The target is dihydroorotate dehydrogenase from Hyphomicrobiales.

Target sequence: MTTPDLIYKIATEAAYAPARHASAFAGMPIDAADGYIHFSTATQLAETLRLHFAGQSGLVILGVRTAGLGENLVWEASRGGALFPHLYGGPLPASAIAFEAKVDVAADGSCTLPEAVR

Starting nanobody, numbered sequentially along the chain: QVQLQESGGGLVQAGGSLRLSCAASGRTFSTYRIGWFRQAPGKEREFVATISAHRGNTYYTDSVKGRFTISRDNAKNTVYLQMNSLKPDDTAVYYCAASDGLGLDPASPSTYFYWGQGTQVTVSS

Co-folded model of the target and the binder:
Amino acid sequence: MTTPDLIYKIATEAAYAPARHASAFAGMPIDAADGYIHFSTATQLAETLRLHFAGQSGLVILGVRTAGLGENLVWEASRGGALFPHLYGGPLPASAIAFEAKVDVAADGSCTLPEAVR
Amino acid sequence: QVQLQESGGGLVQAGGSLRLSCAASGRTFSTYRIGWFRQAPGKEREFVATISAHRGNTYYTDSVKGRFTISRDNAKNTVYLQMNSLKPDDTAVYYCAASDGLGLDPASPSTYFYWGQGTQVTVSS
Repeated sequence: MTTPDLIYKIATEAAYAPARHASAFAGMPIDAADGYIHFSTATQLAETLRLHFAGQSGLVILGVRTAGLGENLVWEASRGGALFPHLYGGPLPASAIAFEAKVDVAADGSCTLPEAVR
Repeated sequence: QVQLQESGGGLVQAGGSLRLSCAASGRTFSTYRIGWFRQAPGKEREFVATISAHRGNTYYTDSVKGRFTISRDNAKNTVYLQMNSLKPDDTAVYYCAASDGLGLDPASPSTYFYWGQGTQVTVSS
């Protein structure tokens, strides 16, 4: 499997806002509960948003560079048996975040993905 | 797709114990987070306990900590909720639910996509 250049984290604006001025982002409550930060690939992201975030606003998508995350980035089977990227070993370094973009998800689960998601 | 079926509910006296089972169909059961929720008549569905995929990390609502234990047996595609020291306030329909772990909060019903039909637990005083 070829590691993609970018992976994506969905967060709330409120939870991410402090991290804009910090060296790292600790993730969302589900990440703390599981002991690793959950991500999606570009091809997984739309379904993740539809399944989990229908009707929600105040969300941000973080585009994250896989280069430099090292051996702590592990690909494990999740939804449908597909491999999803999981970051073990601590918070997401701010230096790995390539961009952030706001997203709102319609009640039917549809949304327009940021142009930078590829 | 995952289909979930709860069993093990029933009538029990306060102080007693029950073990609920959540049996799942599907070959990728081990990759799902499984949670238990409950709903008493006239109340909102509330979180009880959850167990993560992979590491099996557990998390409980405060009112059941020390009394309830969630566990999983991936070879049997089954998650258990051992309920000890039961109280009348534990009376509810108990639902198991499954998620891929990509939501925001393991205690939120919106994190879970697949739901069982529920099993009744009644605790008499």

All structures and effects on binding here come from computation, not experiment.

Round 1 puts phenylalanine in place of the binder's Leu102 and threonine in place of Phe113, both in CDR3. The leucine rests against target His38, Thr48 and Phe84, and Phe113 against target Leu51 and His52. With both in place, the binder is predicted to bind about the same, so the starting design remains the parent sequence. Phe102 trades His38 for His52, while Thr113 only grazes His52. Their separate effects can't be told apart.

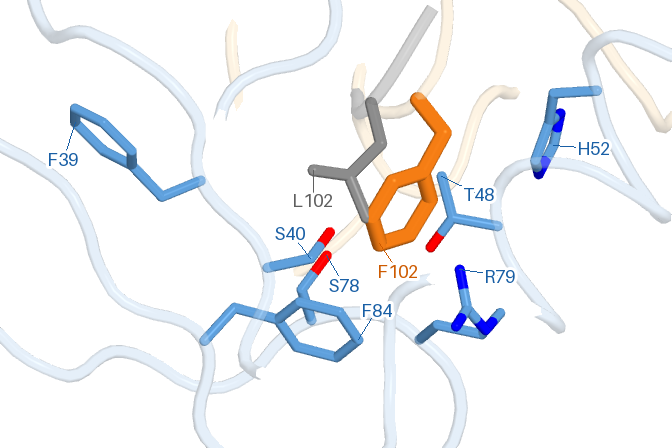
Phenylalanine replacing binder Leu102 near target Thr48, His52 and Phe84, with the old side chain gray, the new one orange and target residues blue. Dashes in these pictures mark polar contacts in a single prediction; the discussion ignores those that don't recur across predictions.

Round 2 tries tyrosine in place of CDR2's His54, which lies against target Glu76 and hydrogen bonds to the backbone of Ala77. Engineered into the parent sequence, this edit tightens predicted binding and is kept. Tyrosine preserves both interactions, and its larger ring may fit that strand better. CDR3 also gains contacts: Leu102 with target Phe39, Ser110 with target His52, and Phe113 with target Arg79.

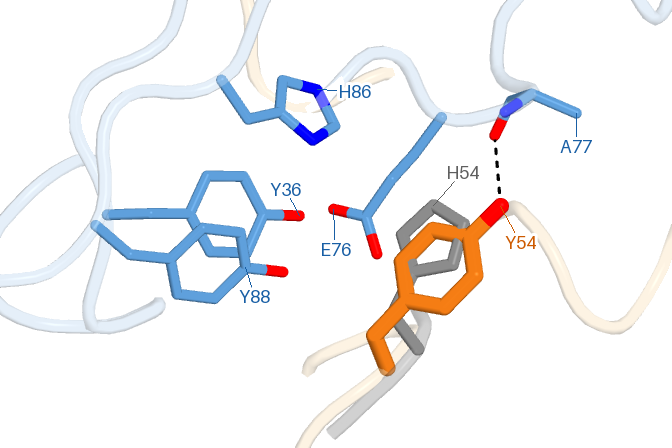
Tyrosine replacing binder His54 beside target Glu76 and Ala77.

Round 3 combines tyrosine in place of CDR1's Arg33 with alanine in place of CDR3's Ser110. The arginine touches target Ile30 and forms a salt bridge with Asp34, while the serine's backbone hydrogen bonds to target His52. Carrying both edits, the binder is impaired in predicted binding, and they are dropped. Tyr33 meets Asp34 without a charge to pair with it, and Ala110 hardly reaches His52. Either loss could be responsible.

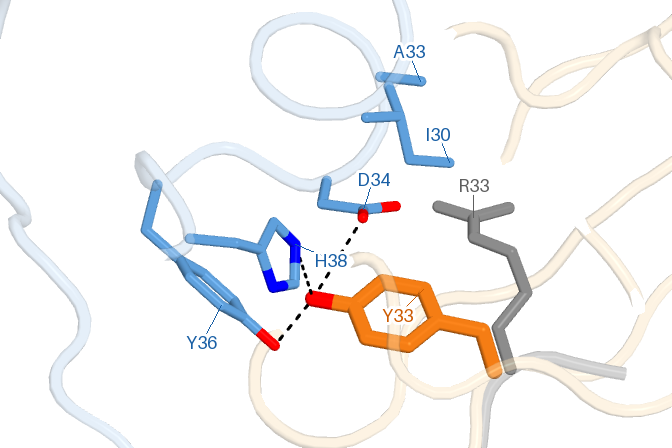
Tyrosine replacing binder Arg33 near target Ile30 and Asp34.

Round 4 tests phenylalanine in place of binder Leu102 alone, where leucine now contacts target His38, Phe39, Thr48 and Phe84. With this edit, predicted affinity falls, so leucine stays. The ring gains His52 but loses Phe39, and the binder's Ser110 and Phe113 give up their recently gained contacts. The extra bulk may disturb how the loop sits.

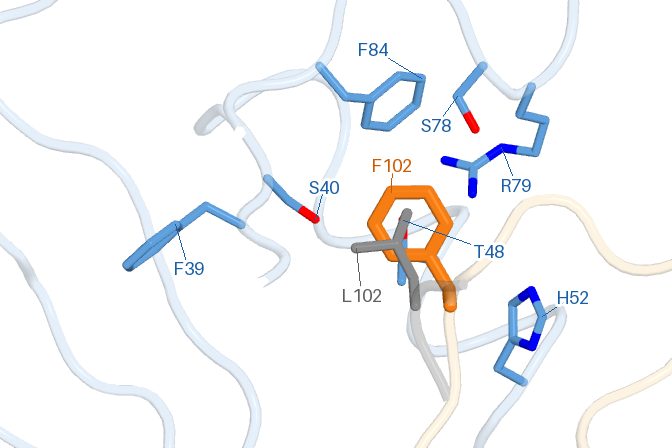
Phenylalanine replacing binder Leu102 among target His52, Phe39, Thr48 and Phe84.

Round 5 puts isoleucine in place of CDR3's Pro106, which sits against target Pro29, Ile30 and Ala33. With isoleucine there, the binder is expected to bind about equally well, and the parent sequence stands. Contact with Pro29 goes while the binder's Tyr59 picks up target Ala33, possibly an even trade.

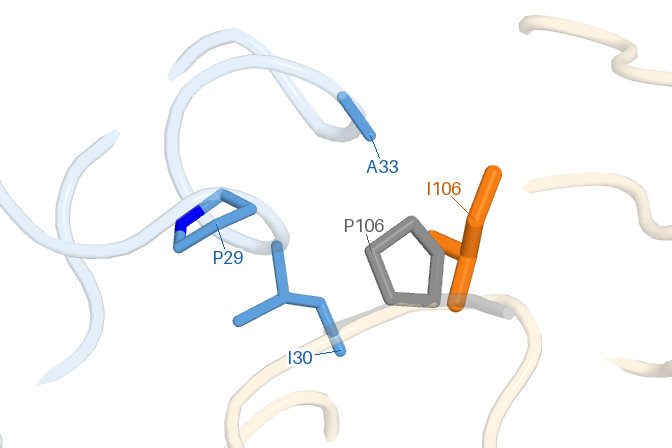
Isoleucine replacing binder Pro106 by target Pro29, Ile30 and Ala33.

Round 6 brings arginine in place of CDR2's Asn57, which hydrogen bonds to the backbone of target Ala33 and Asp34. Built into the parent sequence, the edit strengthens computed binding and is carried forward. Arginine bonds to the backbone of target Ala32 and lies against Asp34. Its reach and positive charge probably suit this acidic helical stretch, though no salt bridge appears.

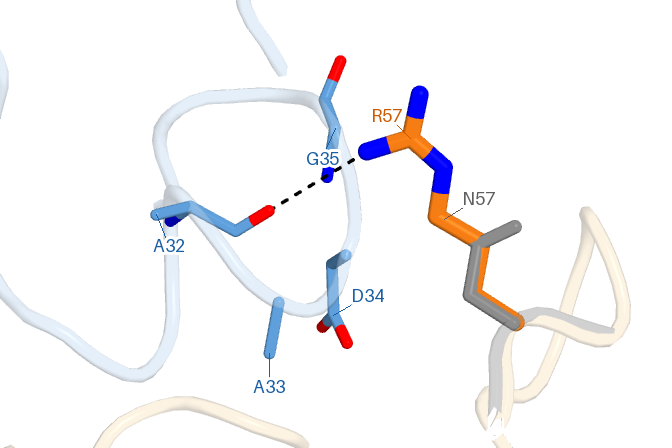
Arginine replacing binder Asn57 near target Ala32 and Asp34.

Round 7 tries phenylalanine in place of binder Leu102 on the updated parent sequence, where leucine still touches target His38, Phe39, Thr48 and Phe84. Carrying it, the binder is severely impaired in predicted binding, and the edit is discarded. Again the ring swaps Phe39 for His52, and now the backbones of binder Ser110 and Thr111 both lose their hydrogen bonds to His52. Crowding seems likely, with a cost that depends on the surrounding sequence, since the pair in round 1 was neutral.

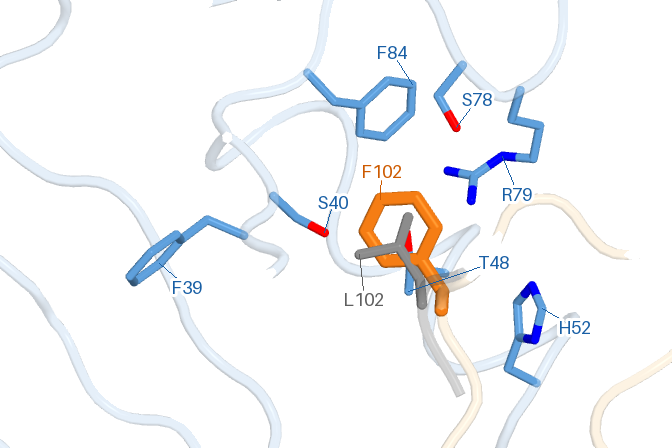
Phenylalanine replacing binder Leu102, with target Phe39, Thr48, His52 and Phe84 around it.

Round 8 puts phenylalanine in place of CDR1's Tyr32, which leans on target Arg79 and hydrogen bonds to the backbone of Gly80. With this edit, modelled affinity drops, so tyrosine stays. Phenylalanine makes no lasting contact with the target, suggesting that the hydroxyl holds the ring in position.

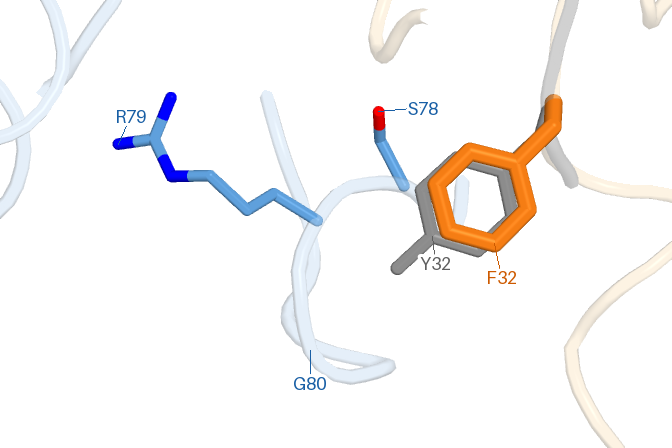
Phenylalanine replacing binder Tyr32 near target Arg79 and Gly80.

Round 9 edits CDR3 twice, with phenylalanine in place of Gly101 and methionine in place of Gly103. Gly101's backbone hydrogen bonds to target His38, and Gly103 just brushes target Ile30, His52 and Phe53. With both in place, the binder is predicted to bind far worse, and neither is kept. The variant has no reliable modelled placement, so its contacts are unknown. The loop may need glycine's small size or flexibility at one or both positions.

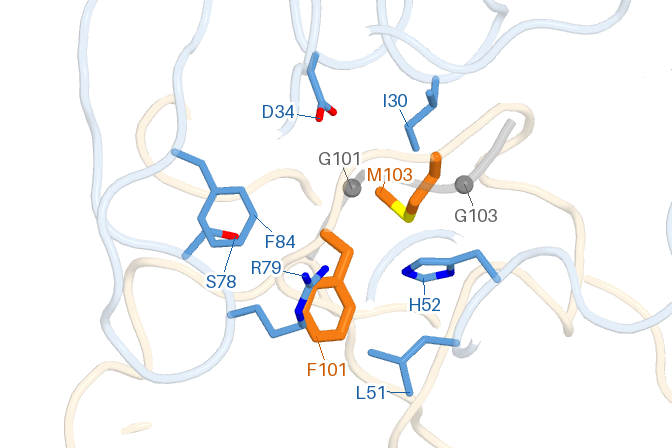
Phenylalanine and methionine replacing binder Gly101 and Gly103, laid onto the earlier design's pose near target Ile30, His52 and Phe84.

Round 10 tries glutamate in place of binder Tyr54, which contacts target Glu76 and the backbone of Ala77. Introduced into the parent sequence, it loosens predicted binding and is set aside. Glutamate touches target Tyr36, loses the Ala77 hydrogen bond and sits close to Glu76, where the two negative charges probably repel.

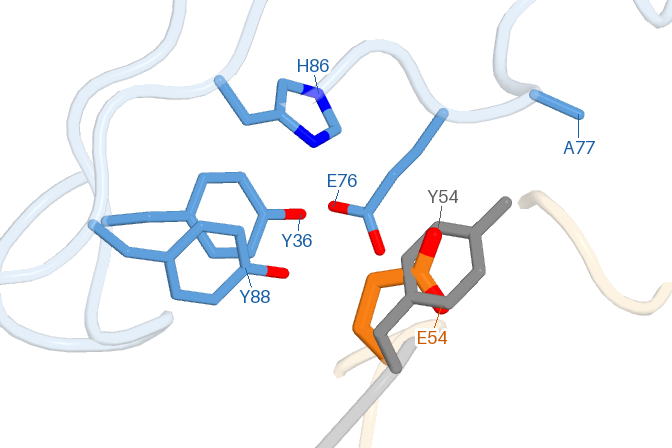
Glutamate replacing binder Tyr54 near target Tyr36, Glu76 and Ala77.

Round 11 puts leucine in place of CDR3's Asp100, which forms a salt bridge with target Arg79 and hydrogen bonds to His52 and, through its backbone, Ser78. Carrying leucine, the binder is much weaker in computed binding, so aspartate stays. Position 100 retains only a backbone hydrogen bond to His52, and the binder shifts, its Tyr54 leaving target Glu76 and Ala77. The carboxylate appears to anchor the whole arrangement.

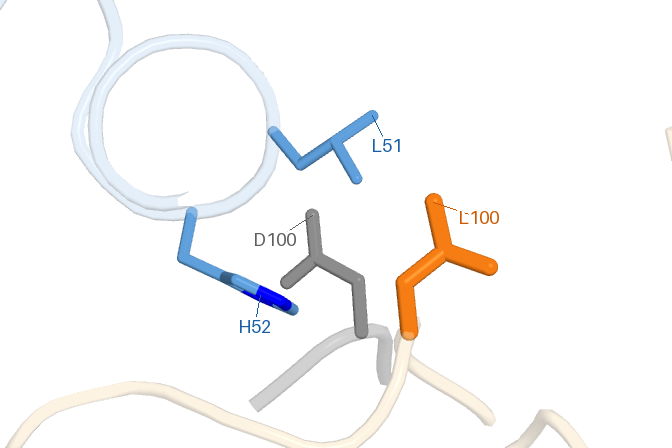
Leucine replacing binder Asp100 near target Leu51 and His52, with the old binder laid onto the new pose.

Round 12 tests glutamine in place of CDR3's Leu104, which nestles against target Thr12, Met28 and Phe53 and shares a backbone-to-backbone hydrogen bond with Ile30. With this edit, predicted affinity falls sharply, and leucine is retained. Glutamine keeps most of those contacts and adds a hydrogen bond to target Gln56, but Thr12 is lost, as are the bonds from binder Ser110 and Thr111 to target His52. A polar amide is probably a poor match for this largely hydrophobic pocket.

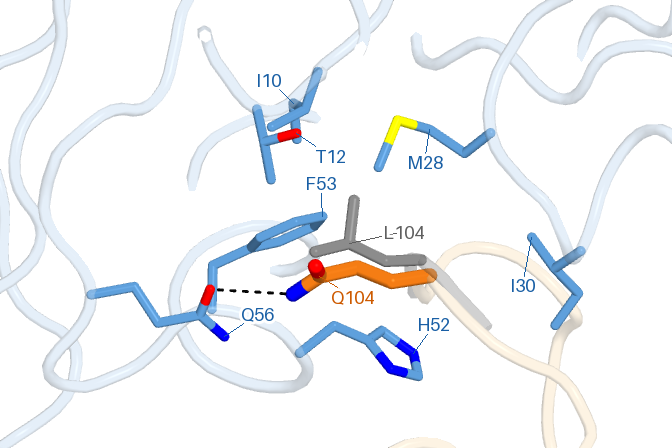
Glutamine replacing binder Leu104 among target Thr12, Met28, Phe53 and Gln56.

Round 13 brings glutamine in place of CDR3's Thr111, whose backbone hydrogen bonds to target His52. With glutamine there, the binder is expected to bind far worse, and the edit is dropped. It still bonds to His52, so the local contacts don't explain the result. Binder Leu102 loses target Phe39 and Thr48, and Leu104 loses target Thr12, hinting that threonine supports the loop's shape.

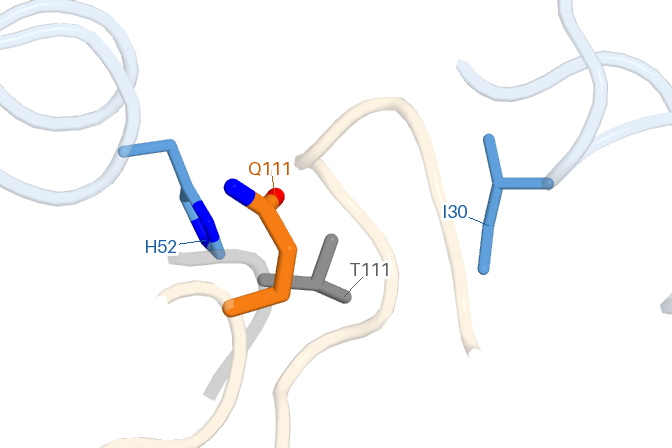
Glutamine replacing binder Thr111 near target Ile30 and His52.

Round 14 puts phenylalanine in place of binder Leu104, in its pocket of target Thr12, Met28 and Phe53. Engineered into the parent sequence, it leaves predicted binding about the same and is not adopted. The ring keeps leucine's contacts and also reaches target Ile10, Ala11 and Leu59. The pocket apparently has room for a larger hydrophobe without rewarding it.

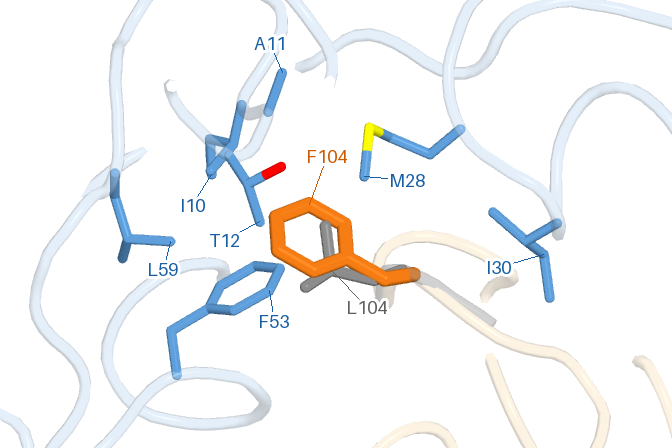
Phenylalanine replacing binder Leu104 among target Ile10, Thr12, Met28, Phe53 and Leu59.

Round 15 pairs isoleucine in place of binder Arg33 with phenylalanine in place of CDR2's Ser52. The arginine contacts target Ile30 and pairs with Asp34, which the serine scarcely touches. Carrying both edits, the binder is improved in predicted binding, and both are kept. Ile33 makes only glancing contact, but Phe52 covers target Ala33 and Asp34, and binder Arg55 gains target Tyr36 and the backbone of Gly35. The new packing may outweigh the lost salt bridge and a few lost CDR3 contacts, though neither edit can be credited alone.

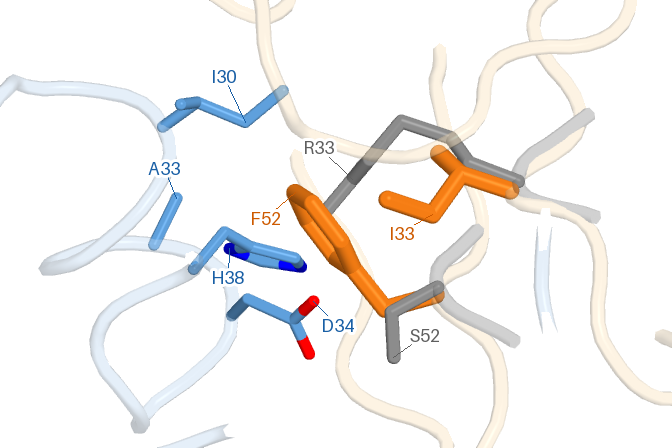
Isoleucine and phenylalanine replacing binder Arg33 and Ser52 near target Ile30, Ala33 and Asp34.

That is the best design overall. With Ile33, Phe52, Tyr54 and Arg57, it has a confidently modelled interface and is predicted to bind far better than the start.

Final sequence: QVQLQESGGGLVQAGGSLRLSCAASGRTFSTYIIGWFRQAPGKEREFVATIFAYRGRTYYTDSVKGRFTISRDNAKNTVYLQMNSLKPDDTAVYYCAASDGLGLDPASPSTYFYWGQGTQVTVSS

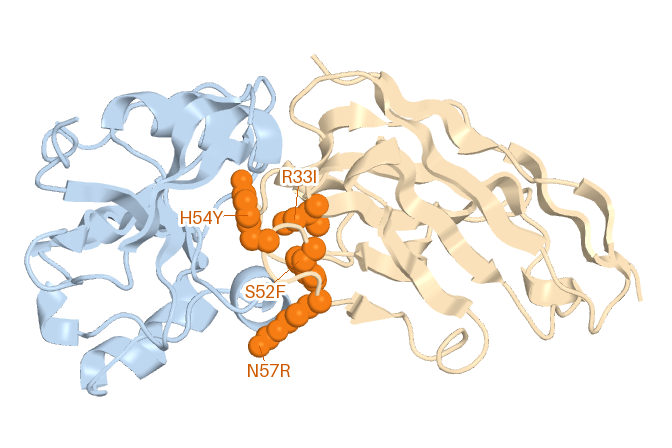
The final complex, with the target pale blue, the binder pale orange and side chains that differ from the start as orange spheres.

Against this target, the predictions favor a CDR3 with aspartate at 100 for target Arg79 and His52, leucine at 102 by target Phe39 and Phe84, and leucine or phenylalanine at 104 by target Met28 and Phe53. They also favor keeping the binder's Thr111 and its pair of glycines at 101 and 103, while 106 accepts proline or isoleucine.

In the other loops, they favor tyrosine at 32 for target Arg79 and Gly80, tyrosine at 54 for target Glu76 and Ala77, and arginine at 57 by target Asp34. Binder Arg33's salt bridge is dispensable when Ile33 and Phe52 arrive together. The edits to avoid are an acid at 54, a hydrophobe at 100, phenylalanine at 32 or 102, glutamine at 104 or 111, and bulky replacements for both glycines at once.